A methionine in a loop of the target, a cysteine proteinase from Calocera cornea HHB12733, lay against two helices of the starting binder at once. That binder was a helical minibinder of 89 residues. All structures and outcomes described here were computed rather than measured, and real binding may differ.

Target sequence: MPLDAARIVPGLYLVLSYRMQKGTYHWLIVSTAEGVSPFCFHAAQIPGWHYERKIWDMARSQTSVIGVKIGEYIDANTVDAVLAPVPMSTPAEEGDVEFTCRIWVRAAIRHLHSLGMINCPNVDDLQAEANRLANLHAQDVSLGRFGGVYVSSFSA

Starting binder sequence: NPPSAAELVAQLSPSQQAKVEEQAILAHLAVPRGNPEFLARVLAGFDEFRREAPDPESAEVFRQLRELFERLAERGPDAIEQEVLRAFQ

Computed backbone of the complex, before any changes:
Amino acid sequence: MPLDAARIVPGLYLVLSYRMQKGTYHWLIVSTAEGVSPFCFHAAQIPGWHYERKIWDMARSQTSVIGVKIGEYIDANTVDAVLAPVPMSTPAEEGDVEFTCRIWVRAAIRHLHSLGMINCPNVDDLQAEANRLANLHAQDVSLGRFGGVYVSSFSA
Amino acid sequence: NPPSAAELVAQLSPSQQAKVEEQAILAHLAVPRGNPEFLARVLAGFDEFRREAPDPESAEVFRQLRELFERLAERGPDAIEQEVLRAFQ
């Protein structure tokens, strides 16, 4: 089962979706509101790391594990303009770490914060929150139950 | 010997490969859920890719992928995971 649509209010969300390896997730930013098409923004690896913006509904996807509201709704064109330039490479502040969708999302969140579009002063705290919540719901998703919808304690 | 997922996926375009990866994740979920209707819908996704394929070579690849994932699902979710890791990383 996807995320419970009744619990999704308009907003900007961090979404973690199911991957085959336990304890690991795919990371996406999602913009959603009533009466508009929901969009995801993420680093996709096929055919090589590239930025992808597409219509994607966390309430309909069978792979959604959690959605964590990180800020107020921002229309997809505005989010796209801000996130498309975020590089498909590991930033220096991450050190010598292999580039992944999670590393891209961390950079995207720092960028949104630096522009005042969200208030997330410590992306590590948001990451720990998201991983903890996803781990609580991973078995539910494997059993065909709803994942979780939350408001972040570390981003607004 | 039937071809592996890696051998089949290598014959597809990048956009087709992304569709197969998503379908493989759904197949991996479908087995522990124990819902034959969900598994059948996941496998039917390969039939849809086959119908939409732009050429008969891609259509044949999707037909073989459907048969492969049907066999893997019978063996269990670990079989799916093992096969897909080789194909997609």

The methionine was Met20, and the site around it was built mostly from loops carrying Tyr18, Ile46, Pro47, Gln62 and Thr63, with a short helical stretch from Val141 to Leu143. The binder's second helix ran across this surface, while its third and fifth helices added further contacts. Each design was made by mutating the best binder so far, called the template, and was compared with it. Mutated residues always belong to the binder, and the partners they touch belong to the target.

The first design changed Phe88 to Gln in the fifth helix, where the ring had rested on Ile46. The predicted effect was to reduce binding. No reliable pose emerged, but a polar amide was probably a poor substitute for an aromatic ring against an aliphatic side chain.

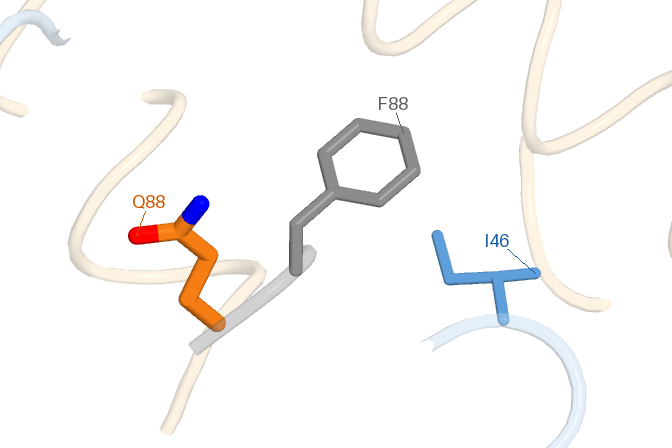
Phe88 to Gln laid onto the template's pose, with the old side chain in gray, the new one in orange and the target's Ile46 in blue. Only one of the repeated predictions is pictured each time, with dashes for its possible hydrogen bonds; only those that persist from model to model count as bonds in the text.

The next design paired Ile25 to Phe, in the second helix, with Glu81 to Val, in the fifth. Both original residues touched Met20, and Ile25 also met Tyr18. So mutated, the binder was expected to bind much less strongly. It could not be placed with confidence, and either crowding by the ring or the shortening at position 81 might have been responsible.

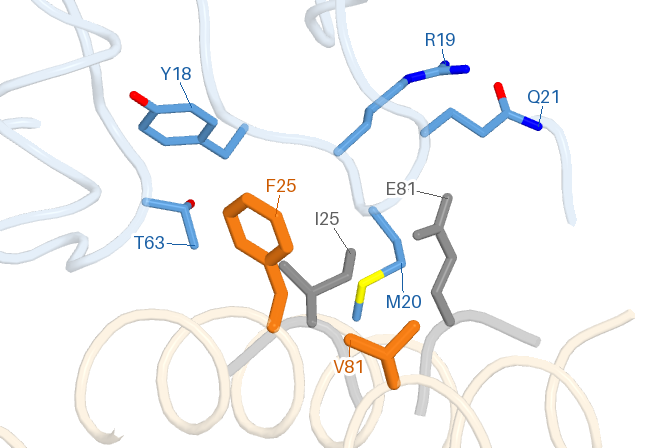
Ile25 to Phe and Glu81 to Val, with the target's Tyr18, Met20 and Thr63.

Ile25 to Val was then combined with Arg33 to Trp. At the end of the second helix, Arg33 had hydrogen bonded to Gln62 and the backbone of Val141 while lying against Leu143 and Gly144. The pair rendered the modelled binder far less sticky, and its position was uncertain. Tryptophan could hardly reproduce the arginine's hydrogen bonds, and valine offered Tyr18 and Met20 less surface, so both may have contributed.

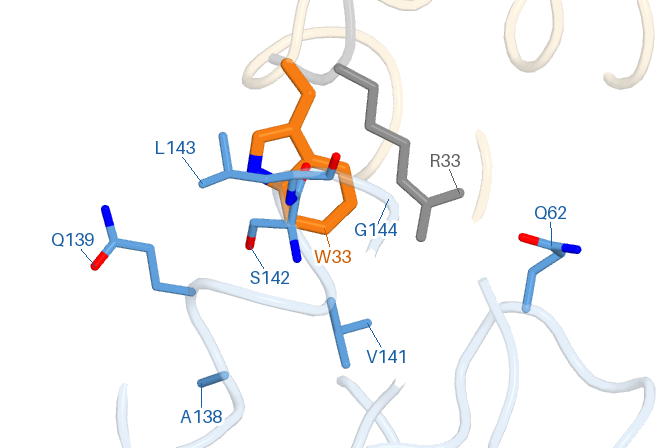
Arg33 to Trp laid onto the template's pose, near the target's Gln62, Val141, Leu143 and Gly144.

Glu81 to Thr and Val84 to Tyr altered both fifth-helix residues that touched Met20. Predicted binding was greatly weakened relative to the template. With no dependable pose, a poorer fit around the methionine could only be inferred, from one side chain shrinking as the other grew.

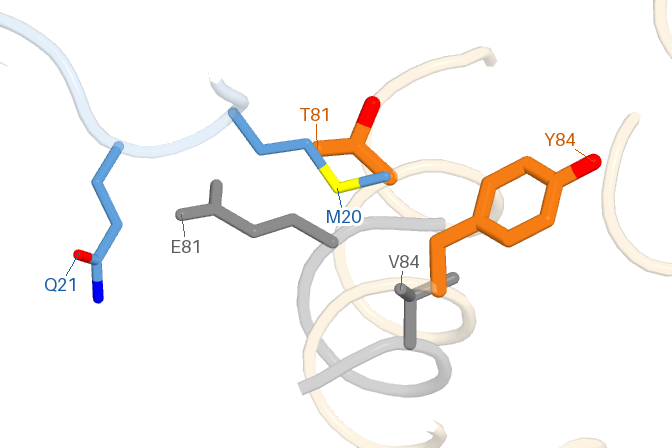
Glu81 to Thr and Val84 to Tyr laid onto the template's pose, beside the target's Met20 and Gln21.

Pro32 to Arg replaced a second-helix residue that only grazed Ser142. It did essentially nothing to computed binding and was not kept. The arginine lay against Ser142 and hydrogen bonded to it, and the binder's Arg33 gained a bond to the backbone of Gln62, but Phe88 lost touch with Ile46. These changes may have cancelled out.

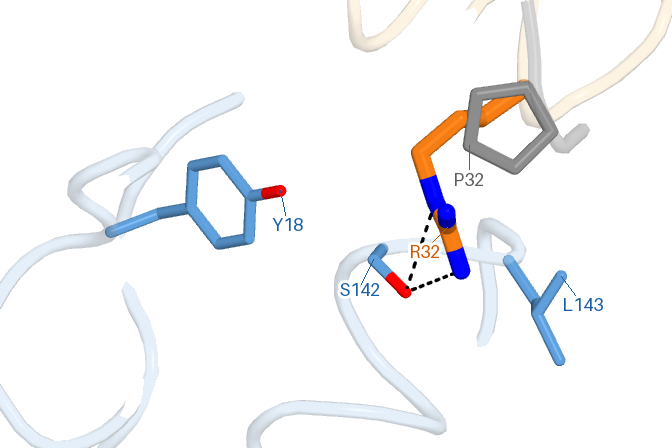
Pro32 to Arg, with the target's Tyr18, Ser142 and Leu143.

Leu26 to Asn concerned another second-helix residue, one that just brushed Gln62 and Thr63. With this mutation, the binder was predicted to hold the target much more weakly. No trustworthy pose was found, and such light contacts did not explain the loss. The leucine may have supported the binder's own structure, whereas asparagine is polar and favors helices less.

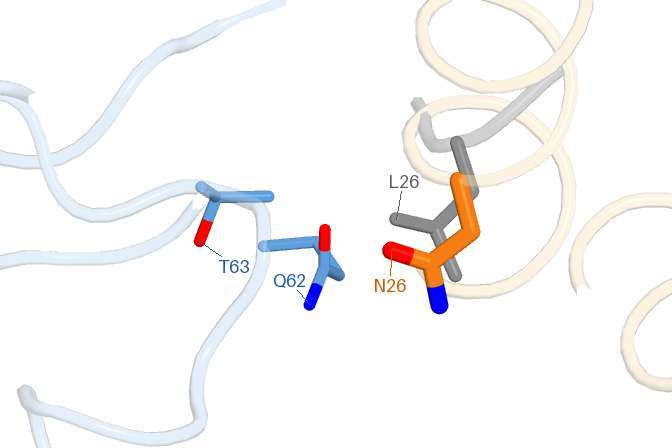
Leu26 to Asn, beside the target's Gln62 and Thr63.

Glu21 to Tyr changed the second-helix residue lying against Ile46. It made the modelled binder far stickier, and this design became the template. The tyrosine kept the Ile46 contact, while the binder's Glu22 gained a salt bridge with Lys54 and Arg33 added a hydrogen bond to the backbone of Gln62. A broad ring probably suited the nonpolar isoleucine better than a carboxylate had, and may have seated the whole helix more favorably.

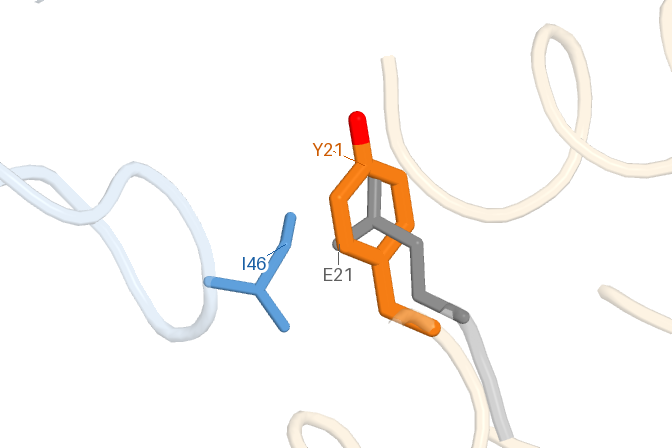
Glu21 to Tyr, beside the target's Ile46.

Ala5 to Leu fell in the first helix, at a position with no lasting target contact. Binding was computed to be weaker than that of the template. The leucine also stayed clear of the target, so the contacts offered no explanation.

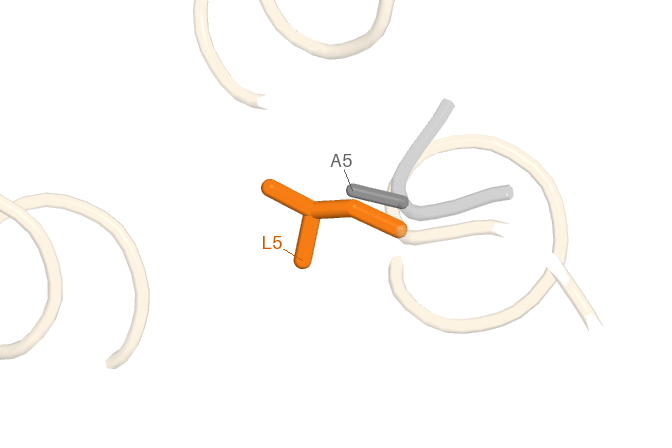
Ala5 to Leu, with no target residue close enough to be drawn.

Arg33 to Ile replaced a residue that now bonded to Gln62 and to the backbones of both Gln62 and Val141, besides touching Leu143 and Gly144. Its predicted effect was a reduction in binding. Isoleucine reached only Gly144, although the binder's Leu29 picked up Thr63. The likely cause was the loss of the long arginine side chain, whose tip can donate several hydrogen bonds at once.

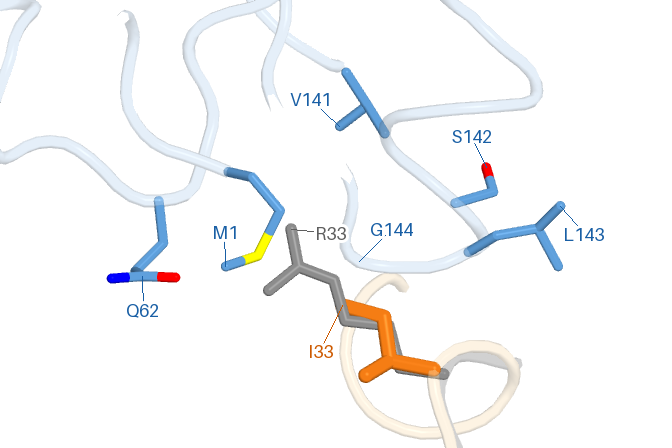
Arg33 to Ile, with the target's Gln62, Val141, Leu143 and Gly144.

Leu26 to Glu returned to the leucine that skimmed Gln62 and Thr63. This binder was expected to bind far less strongly than the template. The glutamate only brushed Thr63, which Leu29 also came to touch. The contacts again explained little, but glutamate is comfortable in helices, so the loss of nonpolar bulk seemed the likeliest link with the asparagine result.

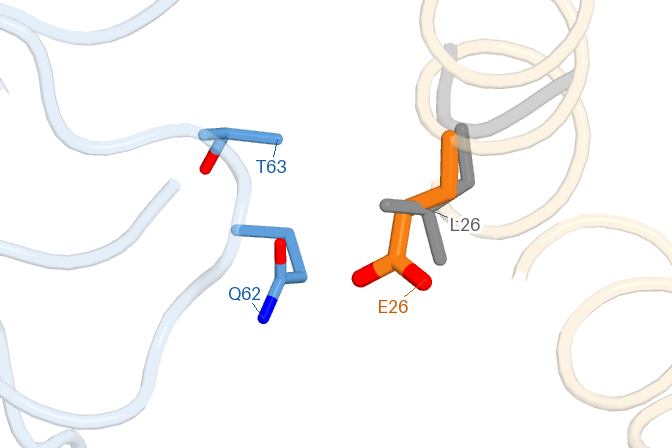
Leu26 to Glu, beside the target's Gln62 and Thr63.

His28 to Phe was tried together with Pro32 to Arg. In the second helix, His28 had hydrogen bonded to Tyr18 and lain against both Tyr18 and Met20, while Pro32 grazed Ser142. The two mutations left the modelled binder much less sticky. Phenylalanine kept both neighbors without the hydrogen bond, and the arginine bonded to Ser142. The binder's Ile25 lost Tyr18, and Leu29 exchanged Val141 for Ser142. Since the arginine alone had been neutral on the earlier template, suspicion fell on the loss of histidine.

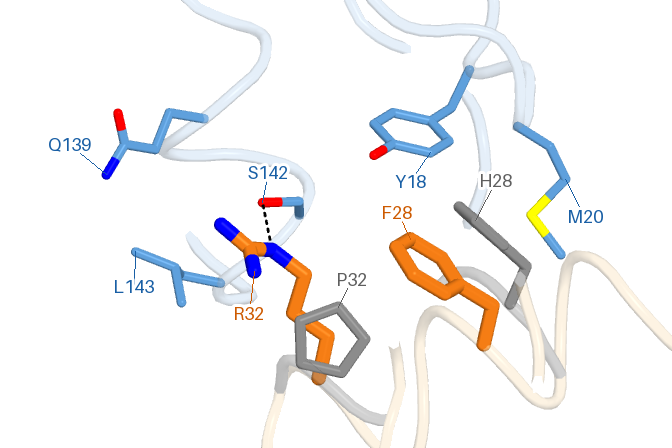
His28 to Phe and Pro32 to Arg, with the target's Tyr18, Met20 and Ser142.

Glu22 to Thr and Glu81 to Val removed two acidic residues. Glu22 had formed the salt bridge with Lys54, albeit close to the like-charged Glu52, and Glu81 had touched Met20. Predicted binding fell far below that of the template, with no settled pose. The missing salt bridge was a plausible cause, but Glu81 to Val had also appeared in an earlier large loss.

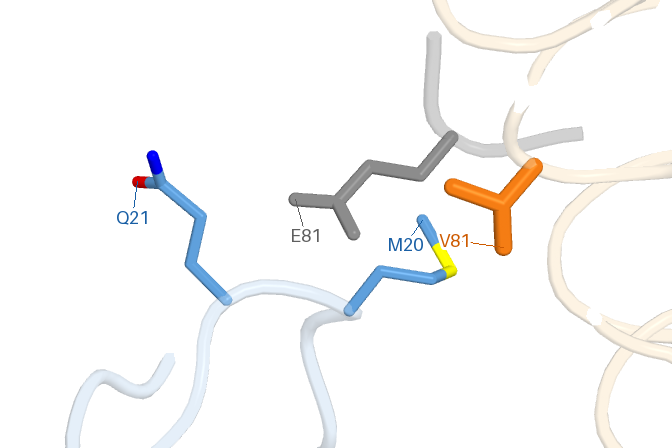
Glu81 to Val, beside the target's Met20 and Gln21.

Leu26 to His and Arg33 to Phe altered both the light contact with Gln62 and Thr63 and the hydrogen bonds to Gln62 and Val141. The computed effect was to reduce binding sharply, and the binder had no reliable placement. Both positions had resisted substitution singly, so the nonpolar leucine and the arginine's donors were probably both missed.

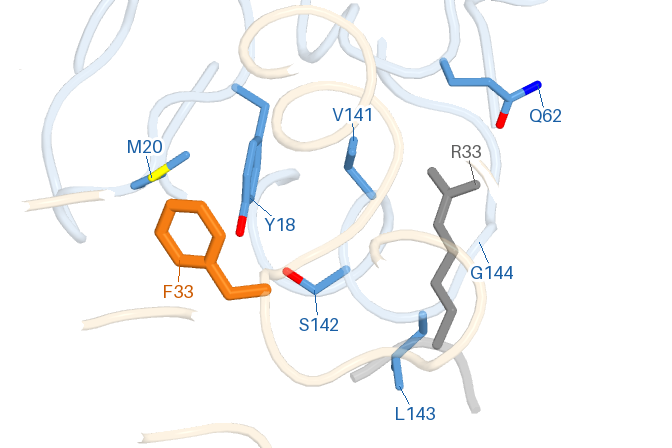
Arg33 to Phe laid onto the template's pose, near the target's Gln62, Val141 and Gly144.

Pro14 to Val and Leu29 to Gln lay far apart along the second helix. Pro14 had rested on Pro47, and Leu29 against Tyr18, Gln62 and Val141. Carrying both, the binder was predicted to bind much less strongly. Its pose was uncertain. A polar amide beside Tyr18 and Val141 seemed the likelier cause, although neither mutation was tested alone.

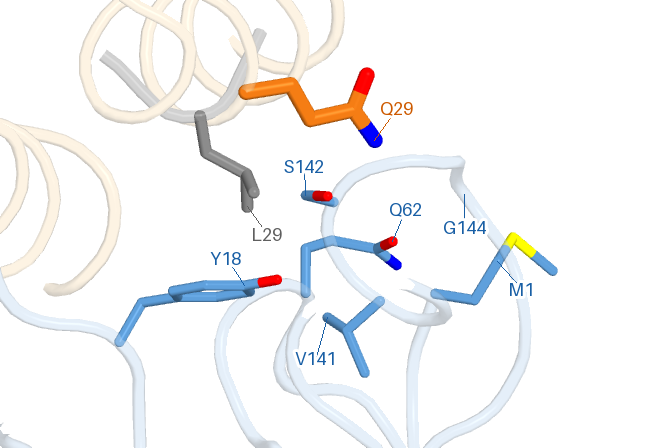
Leu29 to Gln, with the target's Tyr18, Gln62 and Val141.

His28 to Leu changed only the histidine that bonded to Tyr18 and touched Met20. It rendered the modelled binder far less sticky, with no credible pose. Leucine and phenylalanine both lack a side-chain hydrogen bonding group, which suggested that nonpolar contact could not replace the bond to Tyr18.

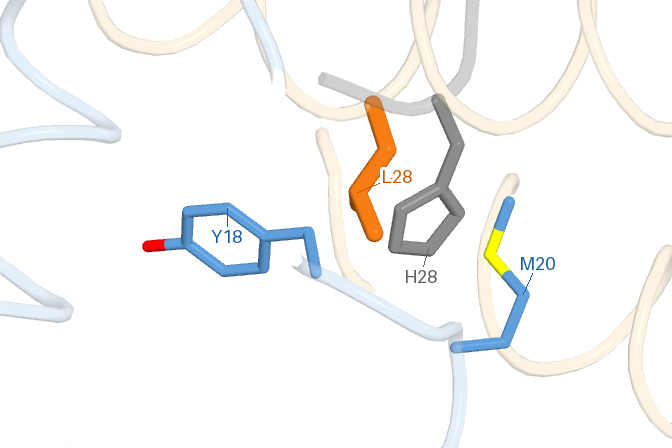
His28 to Leu, beside the target's Tyr18 and Met20.

Leu29 to Pro and Glu81 to Ala replaced a partner of Tyr18, Gln62 and Val141 and a partner of Met20, respectively. Predicted binding was much weakened, and no pose could be trusted. Proline probably distorted the second helix, while alanine offered Met20 little, but their shares could not be separated.

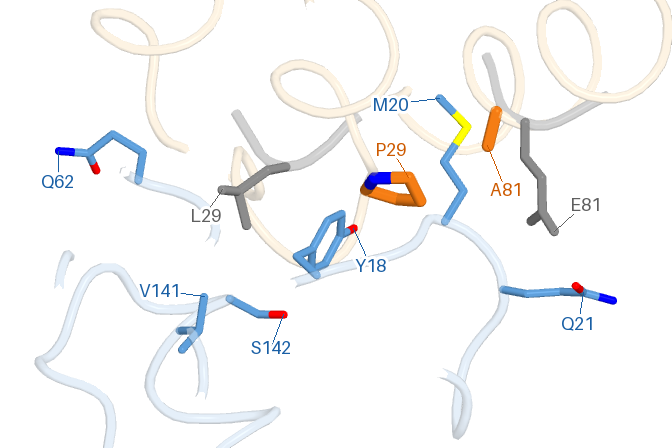
Leu29 to Pro and Glu81 to Ala laid onto the template's pose, near the target's Tyr18, Met20 and Val141.

Pro14 to Gly and Pro32 to Arg replaced the prolines that rested on Pro47 and grazed Ser142. Their predicted effect was to improve binding, and this design became the template. Glycine only brushed Pro47 and arginine only brushed Tyr18 and Ser142, but the binder's Ile80 now reached Met20. Removing the rigid prolines may have let the helices settle differently, though neither mutation was isolated on that template.

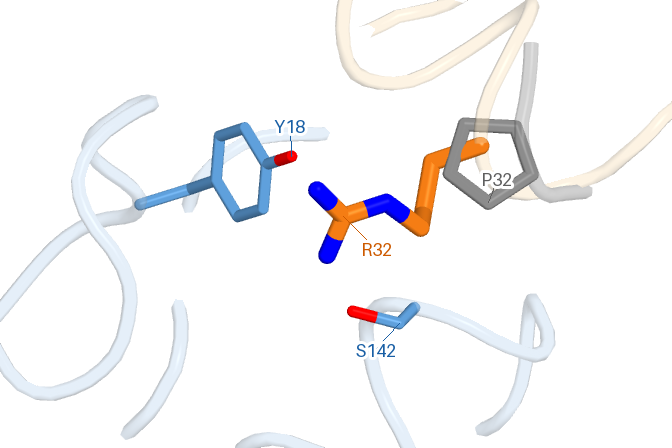
Pro32 to Arg, with the target's Tyr18 and Ser142.

Tyr21 to Arg exchanged the ring on Ile46 for a positive side chain. So mutated, the binder was expected to bind far less strongly. The arginine still touched Ile46 but lay near the target's Arg19. The binder's Ile25 lost Met20, Leu29 lost Val141, and Glu22 was no longer close to Glu52. Repulsion from Arg19, added to the loss of the ring, probably shifted the helix.

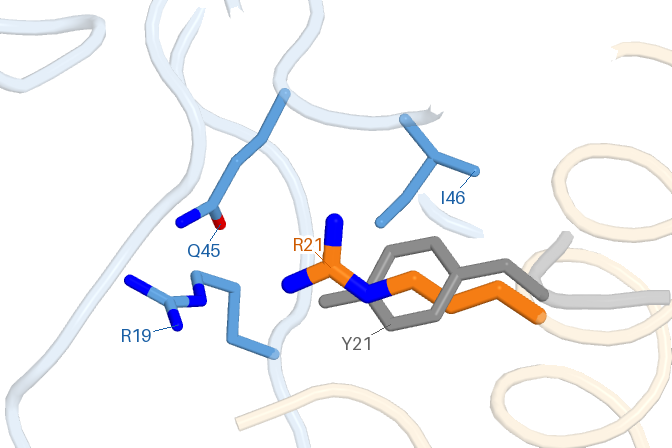
Tyr21 to Arg, with the target's Arg19, Gln45 and Ile46.

The best design overall therefore carried Pro14 to Gly, Glu21 to Tyr and Pro32 to Arg. It was predicted to bind far better than the starting binder, through a confidently modelled interface.

Best binder sequence: NPPSAAELVAQLSGSQQAKVYEQAILAHLAVRRGNPEFLARVLAGFDEFRREAPDPESAEVFRQLRELFERLAERGPDAIEQEVLRAFQ

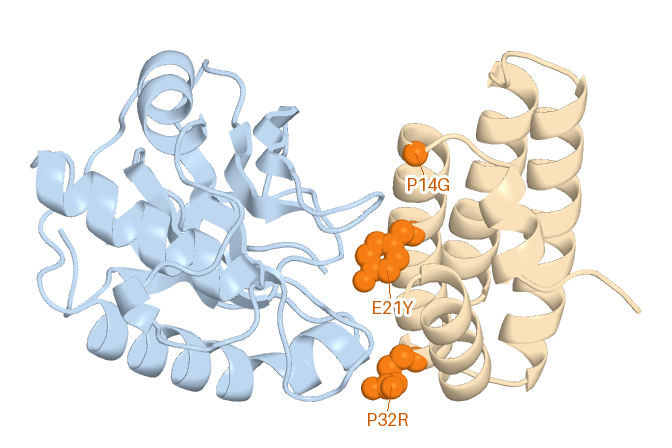
The whole final complex, with the target in pale blue, the binder in pale orange and the side chains that differ from the start as orange spheres.

The predictions favored a binder that covered the target's nonpolar residues while supplying a few well-placed hydrogen bonds. Against the target's Ile46, they preferred aromatic rings at binder positions 21 and 88, with Ala18 alongside. The target's Tyr18 was best served by histidine at 28, and the target's Gln62 and Val141 by arginine at 33. Leucine was favored at 26, despite its slight contact. The binder's Ile25, Leu29, Glu81 and Val84 around the target's Tyr18 and Met20, and its Glu22 facing Lys54, also appeared worth keeping, although each was changed only in pairs. Glycine at 14 and arginine at 32 were favored in combination.

The predictions argued against charge at binder position 21, polar residues at 26 or 88, nonpolar replacements at 28 or 33, and probably a polar residue or proline at 29. Even a distant change, leucine at position 5, carried a computed cost.